Side-chain substitutions in a minibinder against NinB

The starting design is a 74-residue minibinder with three helices. Its second helix lies along a largely helical face of the target, the NinB protein, while its first helix, third helix and tail add contacts around it. Every structure and outcome here is computed, and none has been measured.

Target sequence: MTQRIIDNEMVLQAVIGDLRQMFAESKYLRMTVKSGRTRSVDQNAISHAWYGQIARELREDDELGWKCYCKLHHGVPILRAEDDDFRGSYDAAIKGLTYEQKLKVMRLLPVSSLMTKAQLSKYLEAVQADFVGRGVMLSFPEAA

Starting binder sequence: SERARLLREIRRHLARALLAPGMASSGRAAFMLDNFRAIAANVKLVDAIDGGPSPDARRHERRSEEHGFRPDDF

Modelled complex:
């Protein structure tokens, strides 16, 4: 049971597929759908701001490059540990690629969209810990 | 260009896999596997066109090792 944010067509189609599978397994579903942008004010906005800050302060890559780095190093391990379907599919198709190829995959793979709110919080904390340790002082904004 | 064509094919594979009639009968795991295999195959082709490892990727790989990340985690 998870909260999903649908902000593009690819995620929408993935959610549709998940619902069909859940119905086939459970034969009875309860679902709540809310429109609006509450998610974008919280976790995804934070991550986007952080990729920009990292790119400005470290200068080793641009914002997209650092986003892909974070997805690979901090996002994939969370999903591999907590999502058996993701782990099986990732390990069969992606894990054997070279590091550079994995970074290219991260440009396209919707890692954050596959995460629950709790997993995305864990992701942000892992990113923060990594880059604070490198001297990039990532911080969560005050709640408004 | 050939790179642009391959990137469009990756998007097409993702769209087809998500919308394919078999998605409802294949389940989430099979759907994800089809998607991930298509992405991997096309990334390998794009990589062949681009001509090998970039300096940025090598820097990230080296820094990953310096910071104690384990290759088995991803």
């Amino acid at each position: 049971m998870t909260q999903r944010i649908i902000d593009n067509e690819m995620v929408l189609q993935a959610v549709i597929g998940d619902l069909r599978q859940m119905f086939a397994e459970s034969k009875y579903l309860r679902m709540t759908v809310k429109s609006g942008r509450t998610r974008s004010v919280d976790q995804n906005a934070i991550s986007h701001a952080w990729y920009g800050q990292i790119a400005r302060e470290l200068r080793e890559d641009d914002e997209l490059g650092w986003k892909c780095y974070c997805k690979l190093h901090h996002g994939v391990p969370i999903l591999r540990a907590e999502d058996d379907d993701f782990r099986g599919s990732y390990d069969a198709a992606i894990k054997g690629l070279t590091y550079e190829q994995k970074l290219k995959v991260m440009r396209l793979l919707p890692v954050s969209s596959l995460m629950t709110k709790a997993q995305l919080s864990k992701y942000l904390e892992a990113v923060q810990a990594d880059f604070v340790g490198r001297g990039v002082m990532l911080s969560f904004p005050e709640a408004a | 260009s050939e790179r642009a064509r391959l990137l469009r094919e990756i998007r097409r594979h993702l769209a087809r896999a998500l919308l394919a009639p078999g998605m409802a009968s294949s389940g989430r795991a099979a759907f994800m596997l089809d998607n991930f295999r298509a992405i991997a195959a096309n990334v390998k082709l794009v990589d062949a066109i681009d001509g090998g490892p970039s300096p940025d990727a090598r820097r990230h790989e080296r820094r990953s090792e310096e910071h104690g990340f384990r290759p088995d985690d991803f």

Each step alters the incumbent, the best design so far, and only improvements are carried forward.

With L14Y, the binder is predicted to bind as before. This first-helix side chain leaves target Met10 for target Leu108, Leu109 and Pro110. The ring finds new neighbours without a net benefit, so leucine stays.

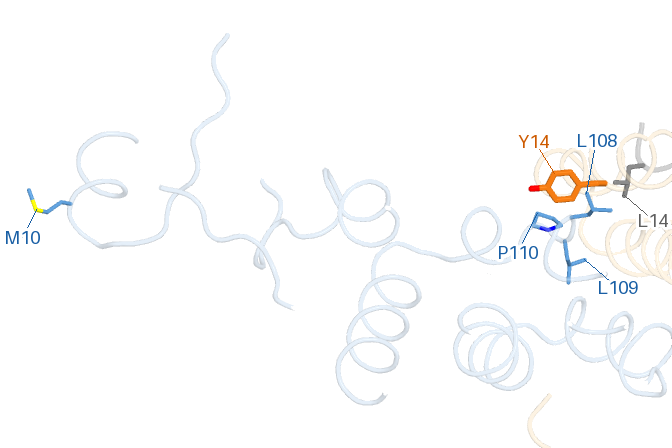
L14Y, with the old side chain gray, the new one orange, and target Met10, Leu108, Leu109 and Pro110 blue. Only one of the repeated predictions is pictured each time, with dashes for its possible hydrogen bonds; a bond that most other predictions lack is treated as absent in the text.

The complex bearing D56T is predicted to be tighter than the incumbent's. In the binder's third helix, Asp56 sits close to target Asp61, another negative charge. Neutral threonine rests against that same residue, probably relieving the repulsion, and binder Val46 also meets target Lys104. The substitution is kept.

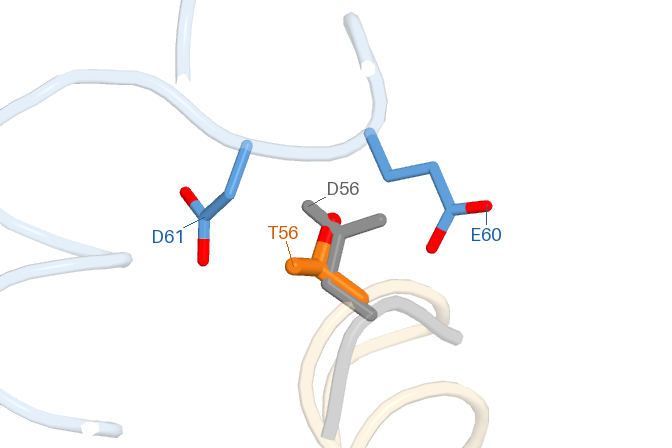
D56T beside target Glu60 and Asp61.

If M32F is tested, it should come out level with the incumbent. The second-helix methionine touches target Asp85, Phe86 and Leu114. Phenylalanine keeps these partners and adds target Ala14, suggesting that either hydrophobic side chain covers the patch adequately.

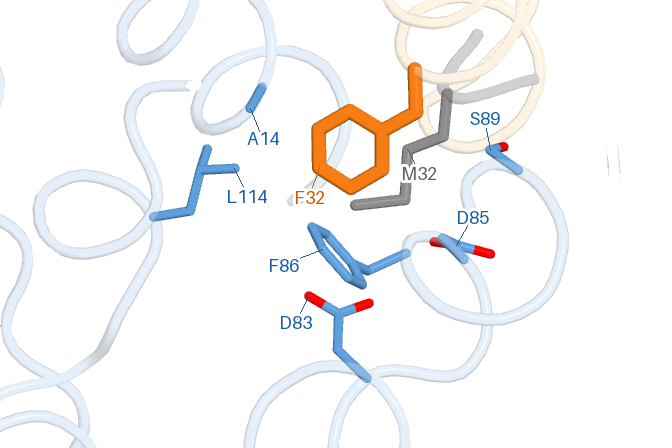
M32F among target Ala14, Asp85, Phe86 and Leu114.

The next step is A57E, with no net effect on predicted binding. Binder Ala57 lies against target Glu100. Glutamate stays there, reaches target Leu103 and forms a salt bridge with target Lys104. However, the backbone hydrogen bond between binder Ser54 and target Glu100 disappears, which may offset the gain.

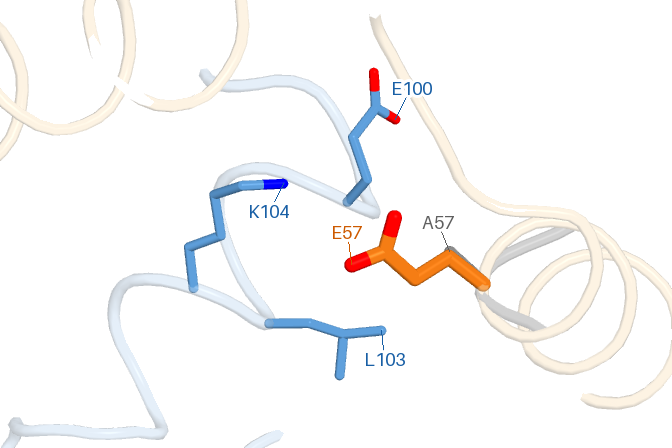
A57E with target Glu100, Leu103 and Lys104.

Carrying R3M, the binder is expected to bind about as readily as before. The first-helix arginine only grazes target Lys104, and methionine finds no lasting partner. Contacts shift elsewhere, but this position appears peripheral.

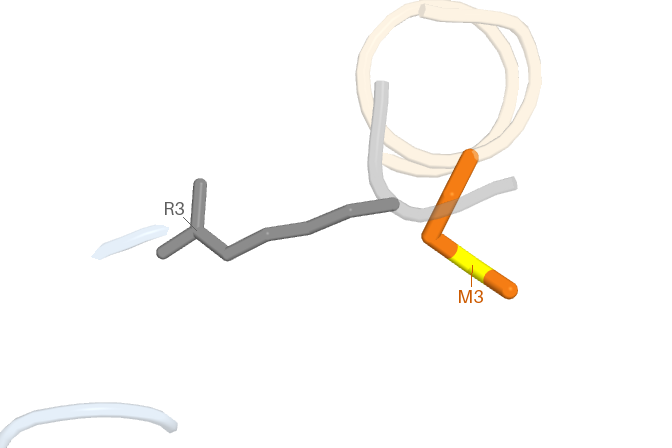
R3M, with the old binder laid onto the new pose.

With D50E, the modelled complex is about as tight as the incumbent's. Both acids form a salt bridge from the second helix to target Lys104, so the charge seems to be served by either chain length.

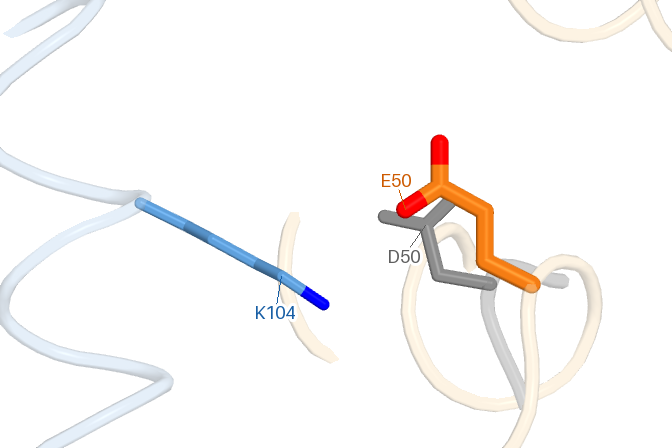
D50E beside target Lys104.

Put to the test, A40L should fall far behind the incumbent. Binder Ala40, in the second helix, lightly brushes target Ala93 and Leu97. Leucine presses on the latter, while binder Val46 and Asp47 lose their packing against target Lys104 and Gln101, respectively. The added bulk probably props the helix away from the surface.

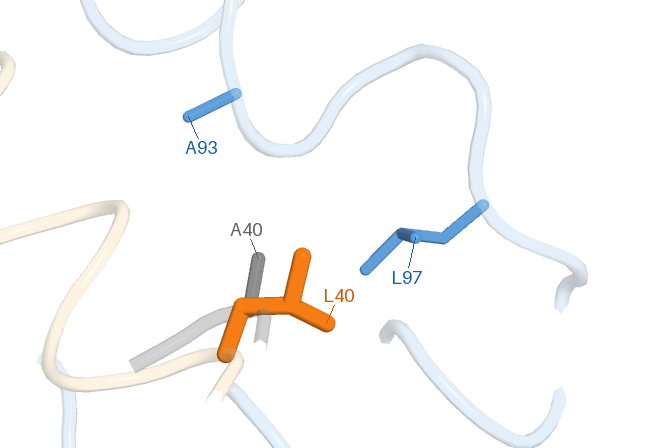
A40L facing target Ala93 and Leu97.

The binder is changed by E61Y, and predicted binding suffers. Glutamate and tyrosine both lie against target Tyr99 from the third helix. The ring gains no new partner, and the contacts do not explain the decline.

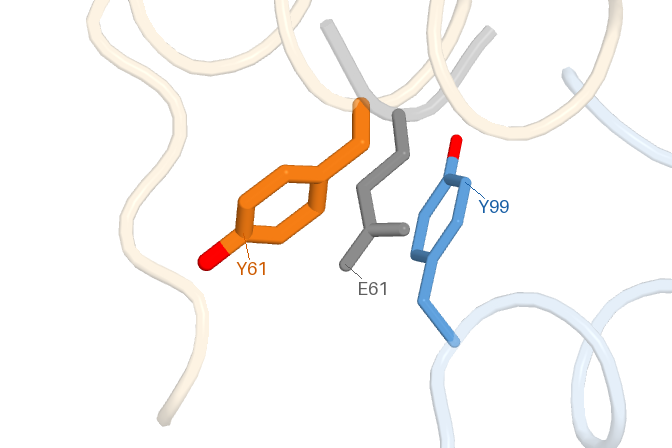
E61Y beside target Tyr99.

Given S64E, the binder is predicted to bind less readily. The small third-helix serine scarcely reaches target His73 and Tyr99. Glutamate hydrogen-bonds to target Tyr69 and leans on target His73, but binder Phe69 loses contact with that histidine and with target Asp130. The new bond may come at the cost of more useful aromatic packing.

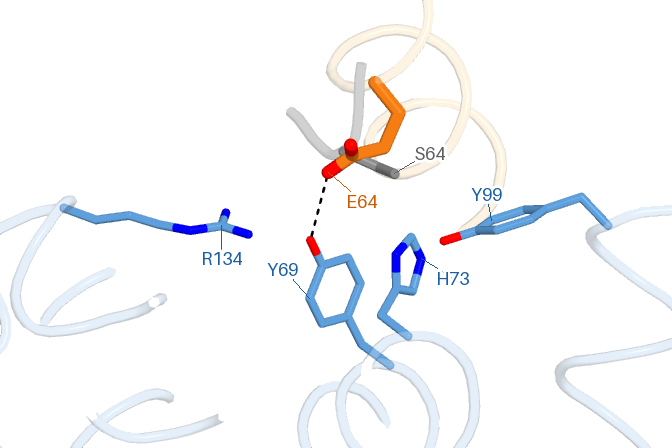
S64E among target Tyr69, His73, Tyr99 and Arg134.

The complex bearing V43Y is predicted to be much looser than the incumbent's. Valine fits against target Gln101, Lys104 and Val105. Tyrosine trades the glutamine for target Leu108, and binder Val46 parts from target Lys104. A large ring seems ill suited to this close-fitting stretch of the second helix.

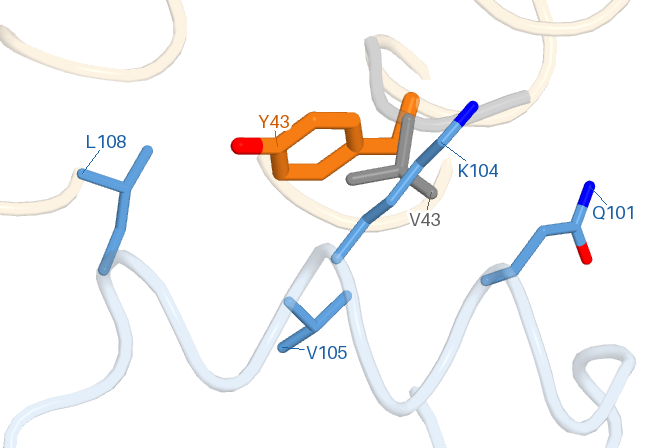
V43Y with target Gln101, Lys104, Val105 and Leu108.

If L14A is tested, it should come out ahead of the incumbent. Where leucine touches target Met10, alanine touches target Leu109. Binder Leu18 also gains target Ser113, and binder Arg37 gains target Ala93, although the tail sheds some packing. Tyrosine reaches target Leu109 too, without benefit, so the advantage may lie in a small side chain letting the first helix settle. L14A joins D56T in the incumbent.

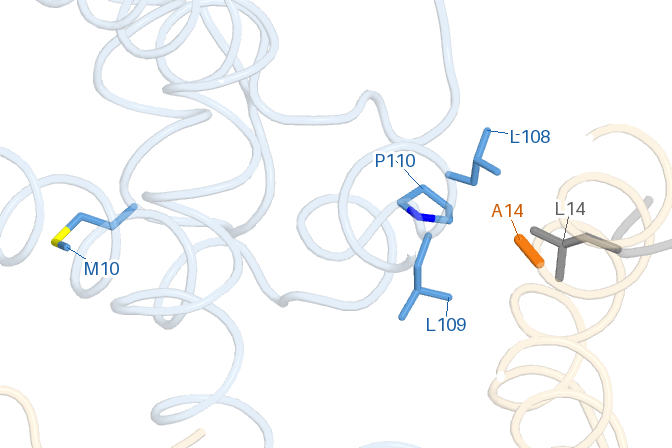
L14A with target Met10, Leu108, Leu109 and Pro110.

The next substitution is I10W, and a large loss of predicted binding follows. Isoleucine sits against target Leu108, whereas tryptophan holds no stable contact. Binder Leu18, Arg28 and Arg37 also lose packing partners. The bulky indole probably cannot fit the same site and disturbs how the binder is seated.

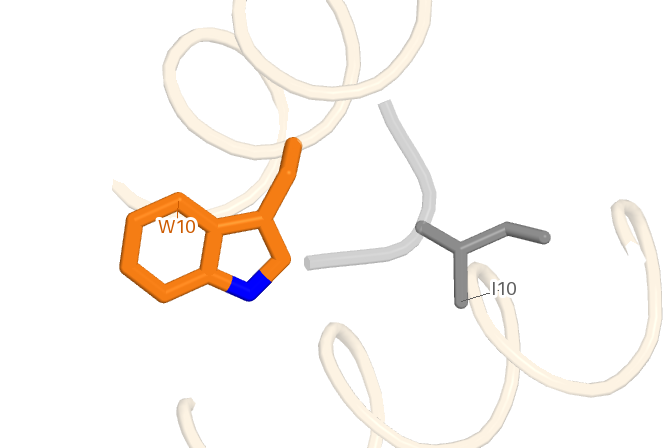
I10W, with the old binder overlaid on the new pose.

With P53T, the binder is expected to bind as before. The loop proline rests on target Glu100, which threonine only skims. That contact apparently contributes little.

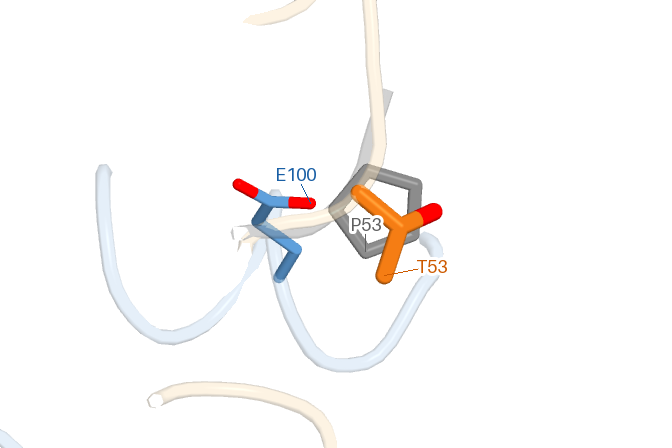
P53T near target Glu100.

The modelled complex with V46E is looser than the incumbent's. Valine packs against target Lys104, while glutamate instead pairs with target Arg107. Meanwhile binder Ile10 loses target Leu108, and binder Leu18 loses target Pro110 and Ser113. The salt bridge and some new second-helix packing seem too little to repay these losses.

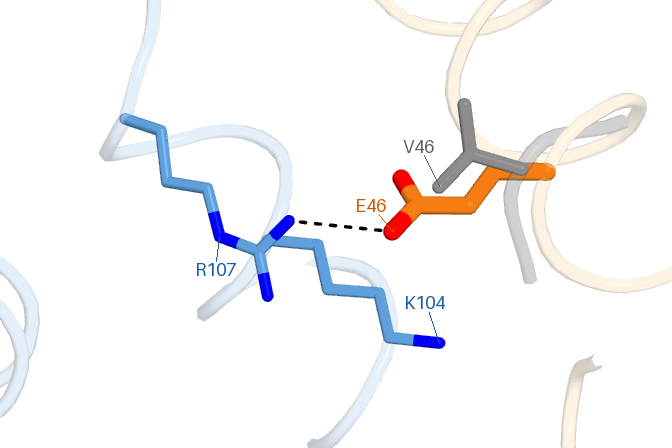
V46E with target Lys104 and Arg107, the old binder laid onto the new pose.

When tested, K44L should trail the incumbent. Both side chains touch target Leu97, as lysine can through its long hydrocarbon stem. With leucine, however, binder Ala40 loses that same partner, and binder Leu18 and Arg37 lose contacts as others form. The branched side chain may shift the second helix unfavorably.

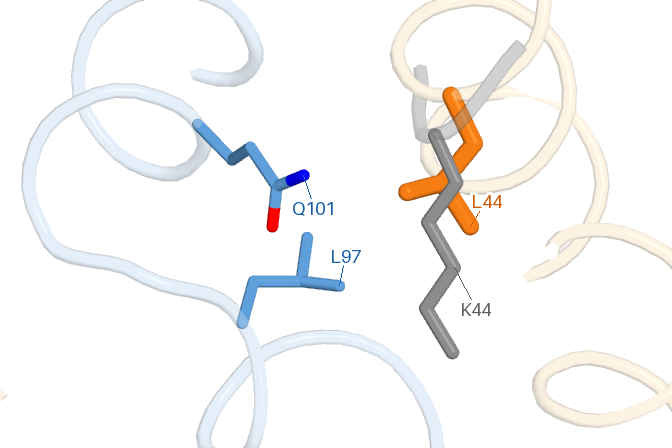
K44L beside target Leu97 and Gln101.

The binder is changed by A17L+H67L, and predicted binding improves. Binder Ala17 just reaches target Leu114, and leucine there also brushes target Leu109. Binder His67 lies against target Arg134, whereas its replacement makes only glancing contact with target Tyr69, Asp130 and Arg134. Such light contacts leave the gain unexplained, and neither substitution can be credited alone. Both are kept.

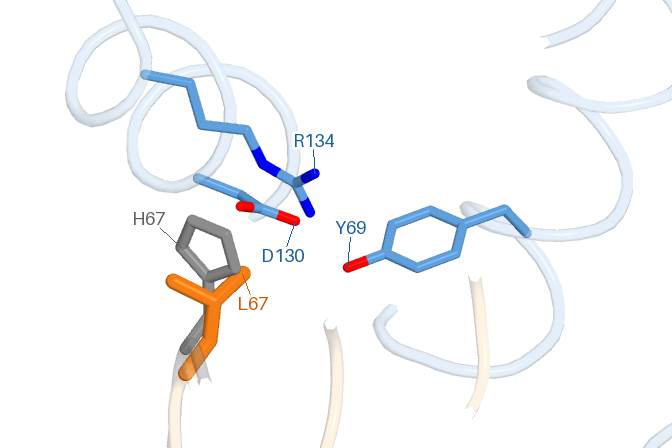
H67L with target Tyr69, Asp130 and Arg134.

The best design overall carries L14A+A17L+D56T+H67L. It ranks far above the start, and its interface is predicted with confidence.

Final binder sequence: SERARLLREIRRHAARLLLAPGMASSGRAAFMLDNFRAIAANVKLVDAIDGGPSPTARRHERRSEELGFRPDDF

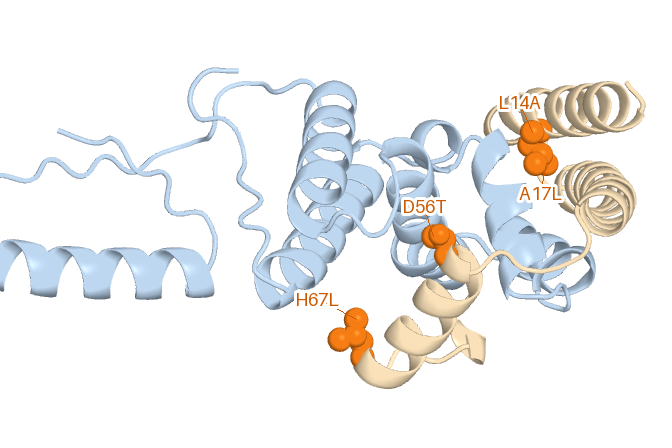
The whole final complex, with the target pale blue, the binder pale orange, and side chains that differ from the start as orange spheres.

Against NinB, the predictions favor a hydrophobic second helix with charged residues at its ends. Binder Phe36 lies among target Phe86, Tyr90, Ile94 and Leu109, supported by binder Met32, Ile39 and Val43. At one end, binder Arg28 pairs with target Asp85, and at the other, binder Asp47 and an acid at position 50 pair with target Lys104. On the first helix, binder Ile10 and Leu18 supply aliphatic packing. Binder His60, Phe69 and Phe74 bring rings to the target surface around Tyr69, His73 and Tyr99, while the tail makes backbone hydrogen bonds with target Arg80, Lys95 and Lys102.

On the binder, the predictions also favor alanine at 14 and 40, valine at 43 and 46, neutral threonine at 56 opposite target Asp61, and leucines at 17 and 67 taken together. They argue most strongly against added bulk at binder positions 10, 40 and 43, and also against glutamate at 46 or 64, leucine at 44 and tyrosine at 61. In this series, a new salt bridge or hydrogen bond brings no predicted gain when existing packing is lost along with it.